# Shaping a minibinder against CbiX

A glutamate flanked by two leucines marks a surface loop of the cobalamin (vitamin B12) biosynthesis protein CbiX from Thiotrichales. An 81-residue minibinder faces this mix of charge and hydrocarbon with its second and third helices.

Target sequence: MQALLIIAHGSRRPESNDEIRALARKVAAQSGDTYSHVSSAFLELAEPSIPNGIQQCINQGATSVTIMPFFLSAGRHVVNDVPELVREKQREHPNIQIRMAPYLGVSSLMPELILQSATTACNCTGADCTYPACLTG

Starting binder: SAMDELYRDIESVRQMIRDFKENADGMSMEEREEAIREIIKALRKVFSKYEPKLPGSKEFGDLLLNLYDQIEELDERFLGQ

Modelled complex:
């Protein structure tokens, strides 16, 4: 059984954390037979923590857990913090394959994603703006 | 109890913050960054240890937020962030 765990920083703003959880559900729906379990975990502030998100995958019968760092750039979290937590969990479960995918920002699809997303831009002062700060004003 | 253990672990993080404040003036900028990073790591261990034991606990959440706020203050004061 192969699990995919999407890792985010965690936010004081609950809506941001819920966006990550919703993304994991969408990925699960589109995964087909590749991953039988897709979930999310957070470095800070939101449940589950990364070690416990990995443990939950294992408890559900995963023999392989792929960590997907949901970061756009290679900050200290990508280079140091997440790998340290993953290595510690791997030591606890030597019979489980725990692997890290490259962080999302290095995807070869990212330039195309940026260009496609830009096509939906709005004038921040326009009536059709969907940016949250503009919607309240 | 889980709360007694939590408060002992929280006090350990608070002590790291106090030690940093006492010693920061003698540190290089790189040393300050590393010391603050170690405090953050300690707090993340508290988070991962207790979040499954205290699901939905407002008191635990408030303790964590307070410590993250104190660390943010260290960044501003000693790293210029």
């Amino acid at each position: 059984m192969q699990a995919l765990l999407i890792i985010a920083h965690g936010s004081r703003r609950p809506e941001s954390n819920d966006e990550i959880r919703a993304l994991a559900r969408k990925v699960a729906a589109q995964s087909g037979d590749t991953y039988s379990h897709v979930s999310s975990a957070f470095l800070e502030l939101a449940e589950p923590s990364i070690p416990n998100g990995i443990q939950q995958c294992i408890n559900q019968g995963a023999t392989s857990v792929t960590i997907m760092p949901f970061f756009l750039s290679a900050g200290r979290h990508v280079v140091n913090d997440v790998p340290e937590l993953v290595r510690e969990k791997q030591r606890e479960h030597p019979n489980i394959q725990i692997r890290m995918a490259p962080y999302l920002g290095v995807s070869s699809l990212m330039p195309e994603l940026i260009l496609q997303s830009a096509t939906t831009a709005c004038n921040c002062t326009g009536a059709d703006c969907t940016y949250p700060a503009c919607l309240t004003g | 109890s889980a709360m007694d253990e939590l408060y002992r672990d929280i006090e350990s993080v608070r002590q790291m913050i106090r030690d940093f404040k006492e010693n920061a003036d003698g540190m290089s900028m790189e040393e300050r960054e590393e010391a603050i990073r170690e405090i953050i790591k300690a707090l993340r261990k508290v988070f991962s240890k207790y979040e499954p034991k205290l699901p939905g606990s407002k008191e635990f959440g408030d303790l964590l937020l307070n410590l993250y706020d104190q660390i943010e203050e260290l960044d501003e004061r000693f790293l210029g962030q």

All structures and binding outcomes here come from computation, not measurement. Each round mutates the parent, meaning the best binder so far.

## 1. E51->K

Binder E51, on helix 2, lies against target residues E47, P48, S49 and N52, hydrogen-bonding to the last two. Relative to the parent, E51->K makes a far poorer predicted binder, and is dropped. No reliable complex emerges. Lysine might seem to suit the target's acidic E47, but it cannot accept hydrogen bonds, which probably matters more.

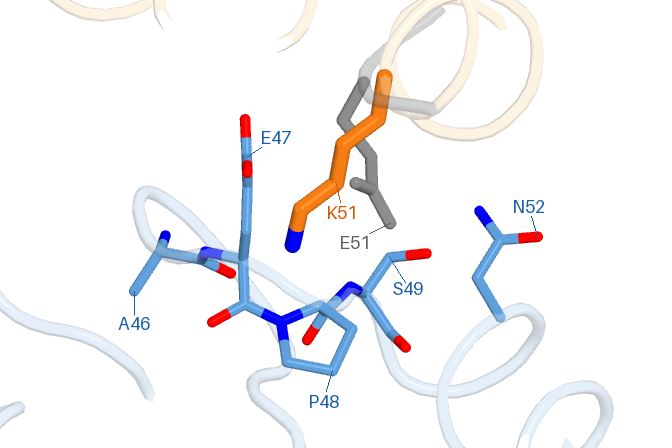
E51->K overlaid on the parent's pose, with the old side chain gray, the new one orange, and target A46, E47, P48, S49 and N52 blue. Here and below, any dashes link polar atoms that lie close in one sampled model; the text goes by what most predictions agree on, which may be fewer bonds.

## 2. L64->Y

Binder L64, on helix 3, has no lasting contact with the target. The predicted consequence of L64->Y is a gain in complex formation, and it is kept. Tyrosine rests on target L45 and hydrogen-bonds to its backbone. The longer reach and hydroxyl tip likely explain the benefit.

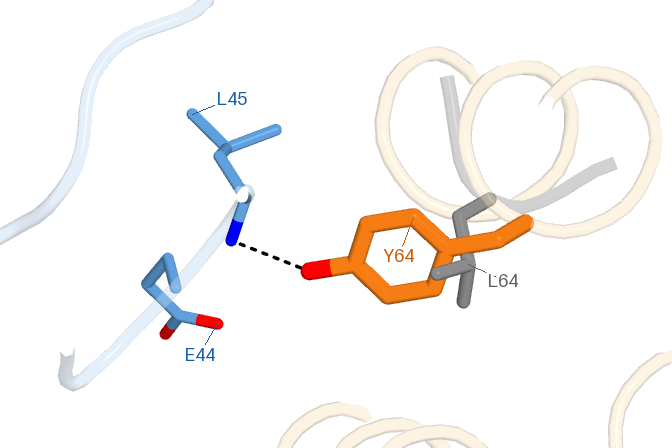
L64->Y beside target E44 and L45.

## 3. P52->V

Binder P52, on helix 2, sits against target N52. With P52->V, the binder is expected to bind more avidly, and becomes the parent. Valine only grazes that asparagine, while binder E51 gains packing against target S49. Removing a proline may let the helix position its neighbor better.

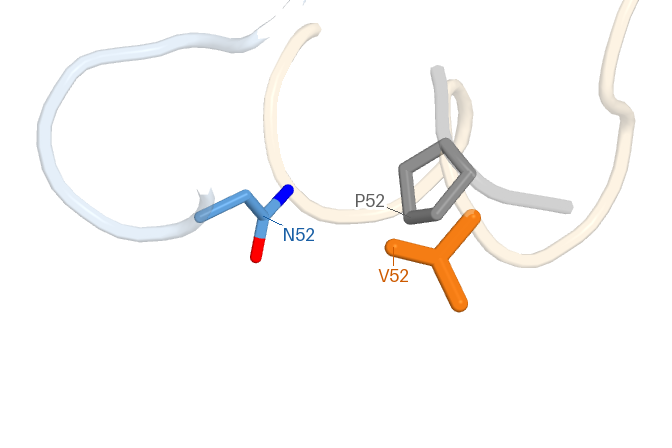
P52->V beside target N52.

## 4. R44->V

Binder R44, on helix 2, leans on target L43 and forms salt bridges with target E44 and D81. When R44->V is applied, predicted binding weakens sharply, so the parent stays. The variant finds no convincing placement, presumably because valine has neither the reach nor the charge of arginine.

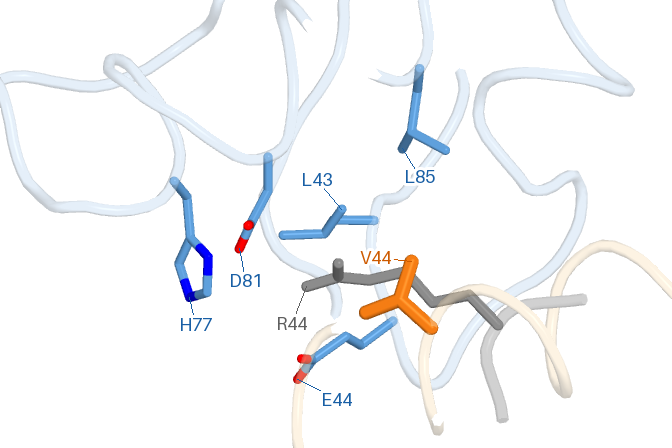
R44->V with target L43, E44, H77, D81 and L85.

## 5. R44->F

R44->F puts an aromatic ring where the binder's arginine links target E44 and D81. The modelled association is disfavored relative to the parent, and arginine remains. Phenylalanine contacts target L43, E44, D81 and L85 but makes no salt bridges. Bulk seems to recover part of what valine loses, without substituting for charge.

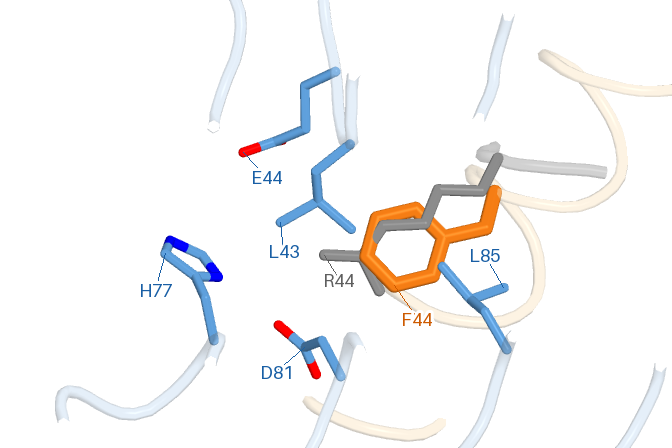
R44->F with target L43, E44, H77, D81 and L85.

## 6. Y68->E

Binder Y68, on helix 3, covers target E44 and L45. Introducing Y68->E is predicted to lower binding greatly, and it is discarded. No trustworthy bound arrangement results. Loss of the ring is a likely cause, perhaps compounded by placing an acid next to target E44.

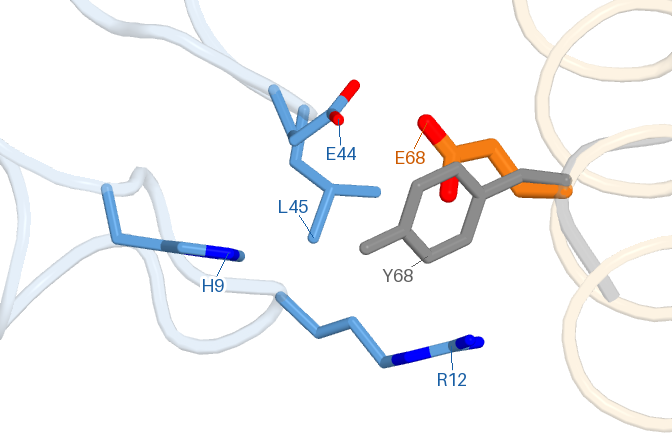
Y68->E overlaid on the parent's pose, near target H9, R12, E44 and L45.

## 7. E51->L and Q81->R

Binder E51 hydrogen-bonds to target S49 and N52, whereas the binder's terminal Q81 has no stable partner. Together, E51->L and Q81->R make a far poorer predicted binder, and neither is kept. The binding geometry becomes uncertain. The effects cannot be separated, although leucine, like lysine, lacks the oxygens that accept those hydrogen bonds.

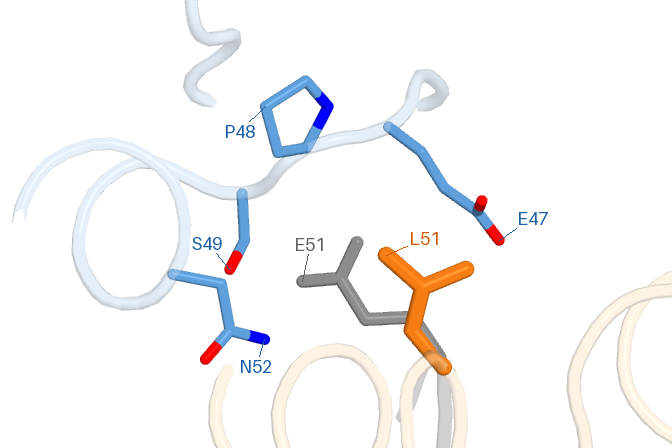
E51->L overlaid on the parent's pose, near target E47, P48, S49 and N52.

## 8. Y68->V and L79->E

Binder Y68 lies over target E44 and L45, while L79, further along helix 3, makes no regular contact. The computed consequence of Y68->V with L79->E is a large loss of binding, so the parent stands. Valine still reaches target L45 but not E44, and binder E79 engages nothing. The missing ring is the natural suspect, though this pair alone cannot establish that.

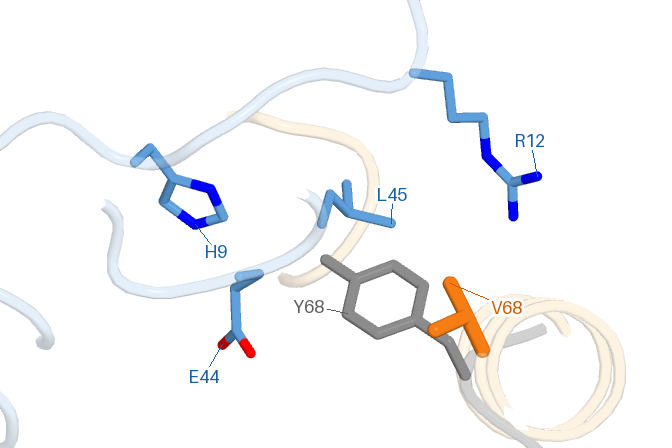
Y68->V near target H9, R12, E44 and L45.

## 9. L79->E

L79->E now appears alone, replacing a binder leucine with no persistent target contact. The variant is expected to bind about as before, and is not carried forward. The glutamate also finds no partner. This points to Y68->V as the source of the loss in round 8.

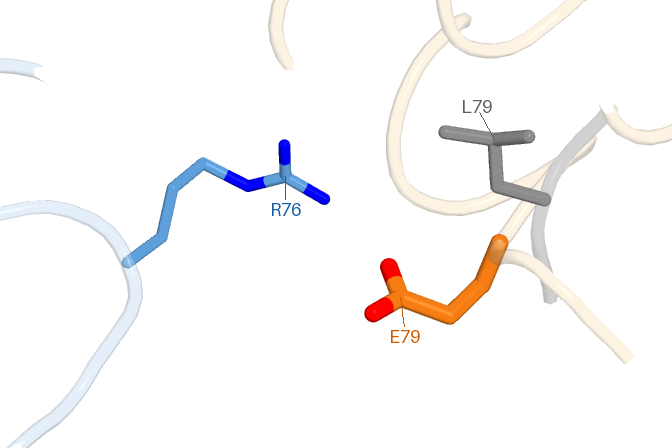
L79->E with target R76.

## 10. G61->K

Binder G61, on helix 3, makes no sustained contact with the target. When G61->K is applied, predicted binding strengthens, and lysine joins the parent. It shows no steady contact in this model either, so contacts do not explain the gain. Replacing glycine may stabilize the helix, and positive charge may suit this acidic site.

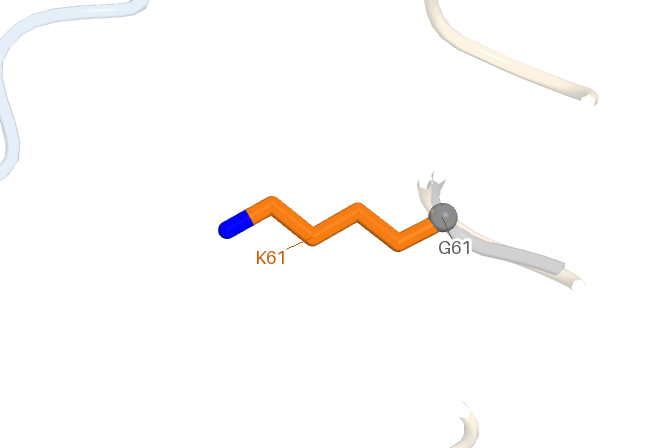
G61->K, with no target residue near enough to draw.

## 11. I40->R and D75->E

Binder I40, on helix 2, just brushes target E44, and binder D75, on helix 3, has no settled contact. With I40->R and D75->E, the modelled association is favored over the parent, and both are kept. Target E44 gains a salt bridge from binder R40 and a hydrogen bond from binder Y68, while binder E75 stays unengaged. The arginine offers a plausible explanation, but neither mutation is tested alone.

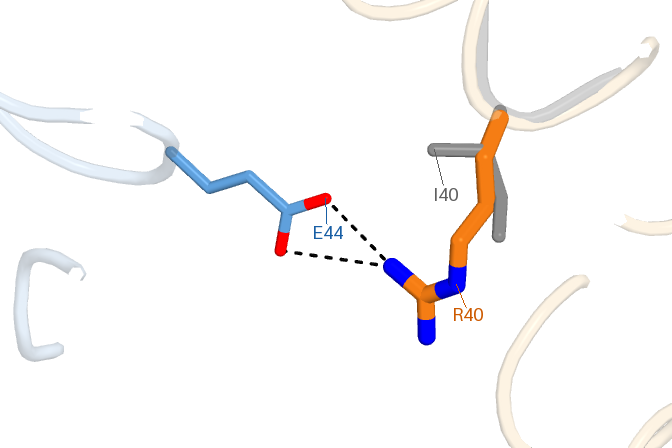
I40->R beside target E44.

## 12. R44->Y

Binder R44 lies along target L43 while pairing with target E44 and D81. Introducing R44->Y is predicted to lower binding, and it is set aside. Tyrosine touches all of these, reaches target L85 and hydrogen-bonds to target D81. A neutral hydrogen bond apparently cannot replace the salt bridges.

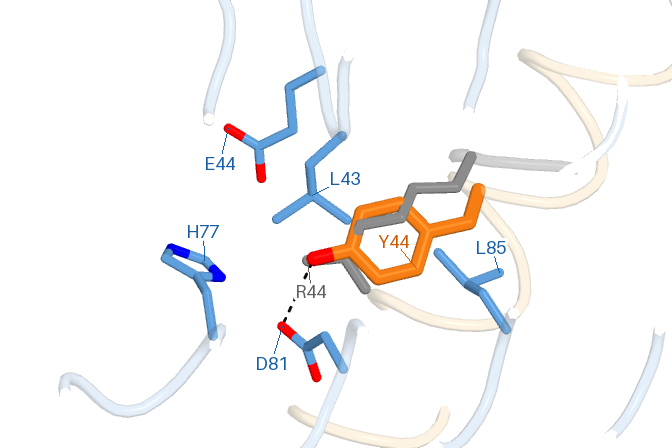
R44->Y with target L43, E44, H77, D81 and L85.

## 13. Y68->K

Binder Y68 now contacts target R12, E44 and L45, with a hydrogen bond to the glutamate. Relative to the parent, Y68->K makes a much poorer predicted binder, so tyrosine stays. Lysine still touches target E44 and L45, and even forms a salt bridge with the former. With acidic, aliphatic and basic replacements all faring badly, the position seems to depend on the broad ring.

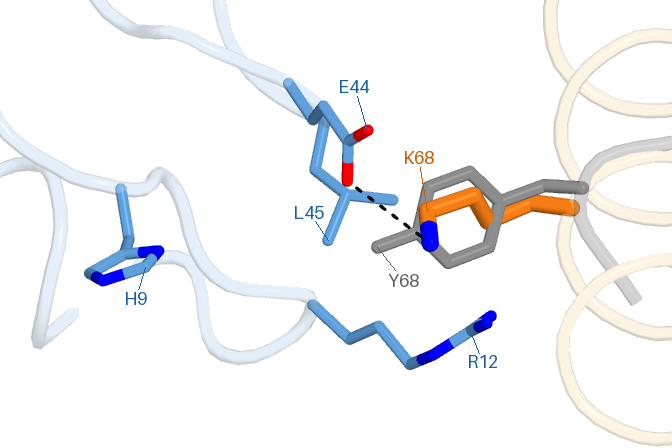
Y68->K near target H9, R12, E44 and L45.

## 14. E51->R

Binder E51 hydrogen-bonds to target S49 and N52, close to the like charge of target E47. For E51->R, the predicted consequence is a large loss in complex formation, and the parent is retained. No well-defined complex appears. Arginine's side chain donates hydrogen bonds, whereas the backbone NH of target S49 probably needs an acceptor.

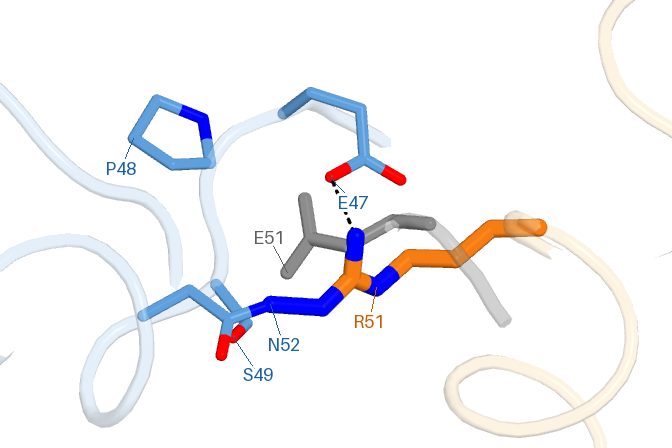
E51->R near target E47, P48, S49 and N52.

## 15. R37->H

Binder R37, on helix 2, forms salt bridges with target D81 and E84 in the parent. With R37->H, the binder is expected to bind more avidly, and the mutation is adopted. Histidine trades those bridges for a hydrogen bond to target D81, which hardly explains a gain. A compact side chain may simply fit better here.

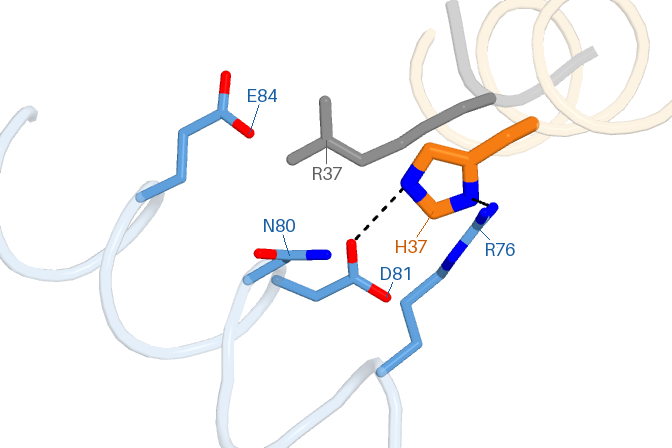
R37->H near target R76, N80, D81 and E84.

## 16. R44->T and Y64->F

Binder R44 bridges target E44 and D81, and binder Y64 holds target L45 by packing and a backbone hydrogen bond. When R44->T and Y64->F are applied, computed binding weakens greatly, and both are rejected. Threonine scarcely reaches target L43 and E44, phenylalanine loses steady contact, and binder Y68 loses its hydrogen bond. Either mutation could contribute, though the short threonine recalls valine in round 4.

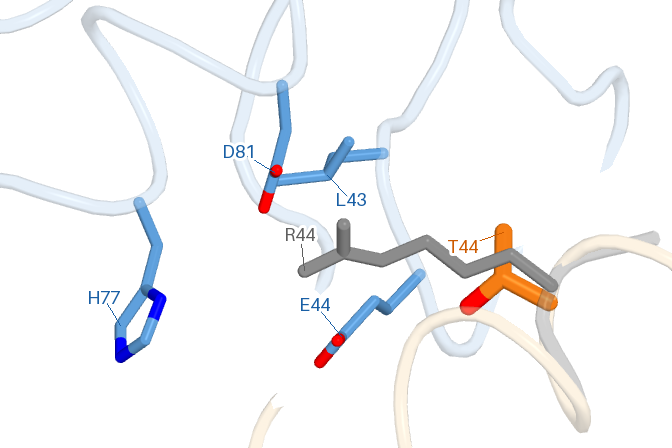
R44->T with target L43, E44, H77 and D81.

## 17. H37->W

Binder H37 hydrogen-bonds to target D81. For the binder carrying H37->W, the predicted association is disfavored, so histidine remains. Tryptophan keeps that bond and adds packing on the same aspartate, leaving the loss unexplained by contacts. Like arginine, it may be larger than suits this spot.

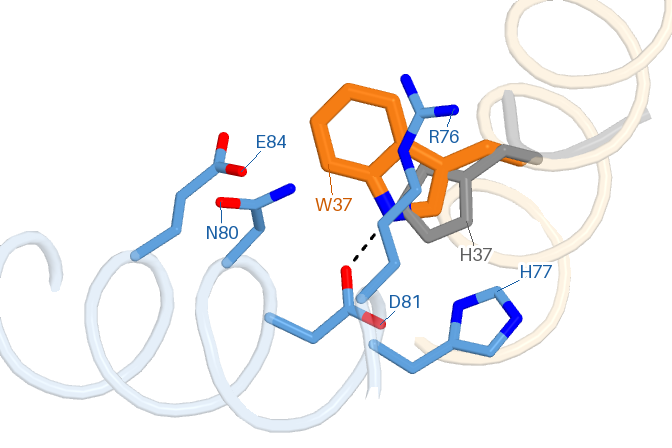
H37->W near target R76, H77, N80, D81 and E84.

## 18. R40->W

Binder R40 forms a salt bridge with target E44. Introducing R40->W is predicted to lower binding, and arginine is retained. Tryptophan only skims that glutamate, which also loses its hydrogen bond from binder Y68. Arginine likely supplies both charge pairing and help in orienting the glutamate, as neither isoleucine nor tryptophan does.

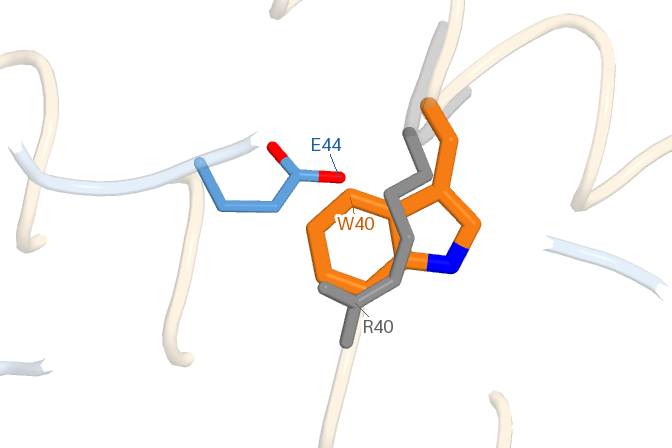
R40->W beside target E44.

## What the target wants

The best design is the variant from round 15, with predicted binding far better than the starting binder's. It carries R37->H, I40->R, P52->V, G61->K, L64->Y and D75->E.

Final binder: SAMDELYRDIESVRQMIRDFKENADGMSMEEREEAIHEIRKALRKVFSKYEVKLPGSKEFKDLYLNLYDQIEELEERFLGQ

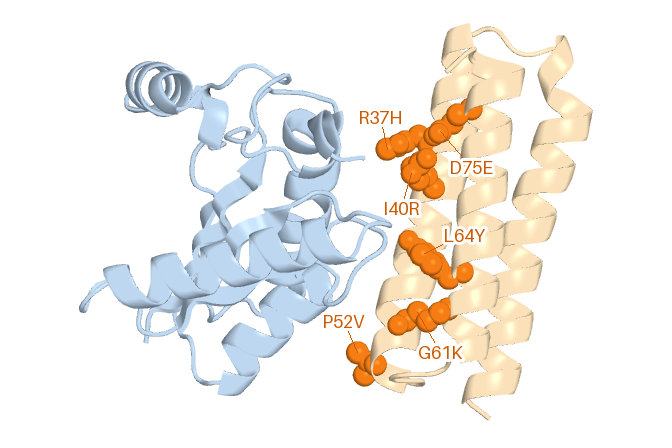
The whole final complex, with the target pale blue, the binder pale orange, and side chains that differ from the start as orange spheres.

The predictions favor an interface built on binder positions 44, 51 and 68. Position 44 calls for a long, positive arginine spanning target E44 and D81. Position 51 calls for glutamate to hydrogen-bond with target S49 and N52, despite the acid nearby. Position 68 calls for a tyrosine ring over target E44 and L45.

Around this core, the models favor binder Y64 reaching the backbone of target L45, binder R40 pairing with target E44, and a compact histidine at 37 facing target D81. They also prefer valine to proline at 52 and lysine to glycine at 61, and in the final model that lysine pairs with target E47. Binder F47 packs along the target loop, binder K41 pairs with target E84, and binder D69 and E72 pair with target R12, although no round tests these positions.

The predictions argue against short or uncharged residues at binder position 44, positive ones at 51, removing the ring at 68, and tryptophan at 37 or 40. Positive charge appears useful at this acidic site only where it does not cost an existing hydrogen-bond network or aromatic contact.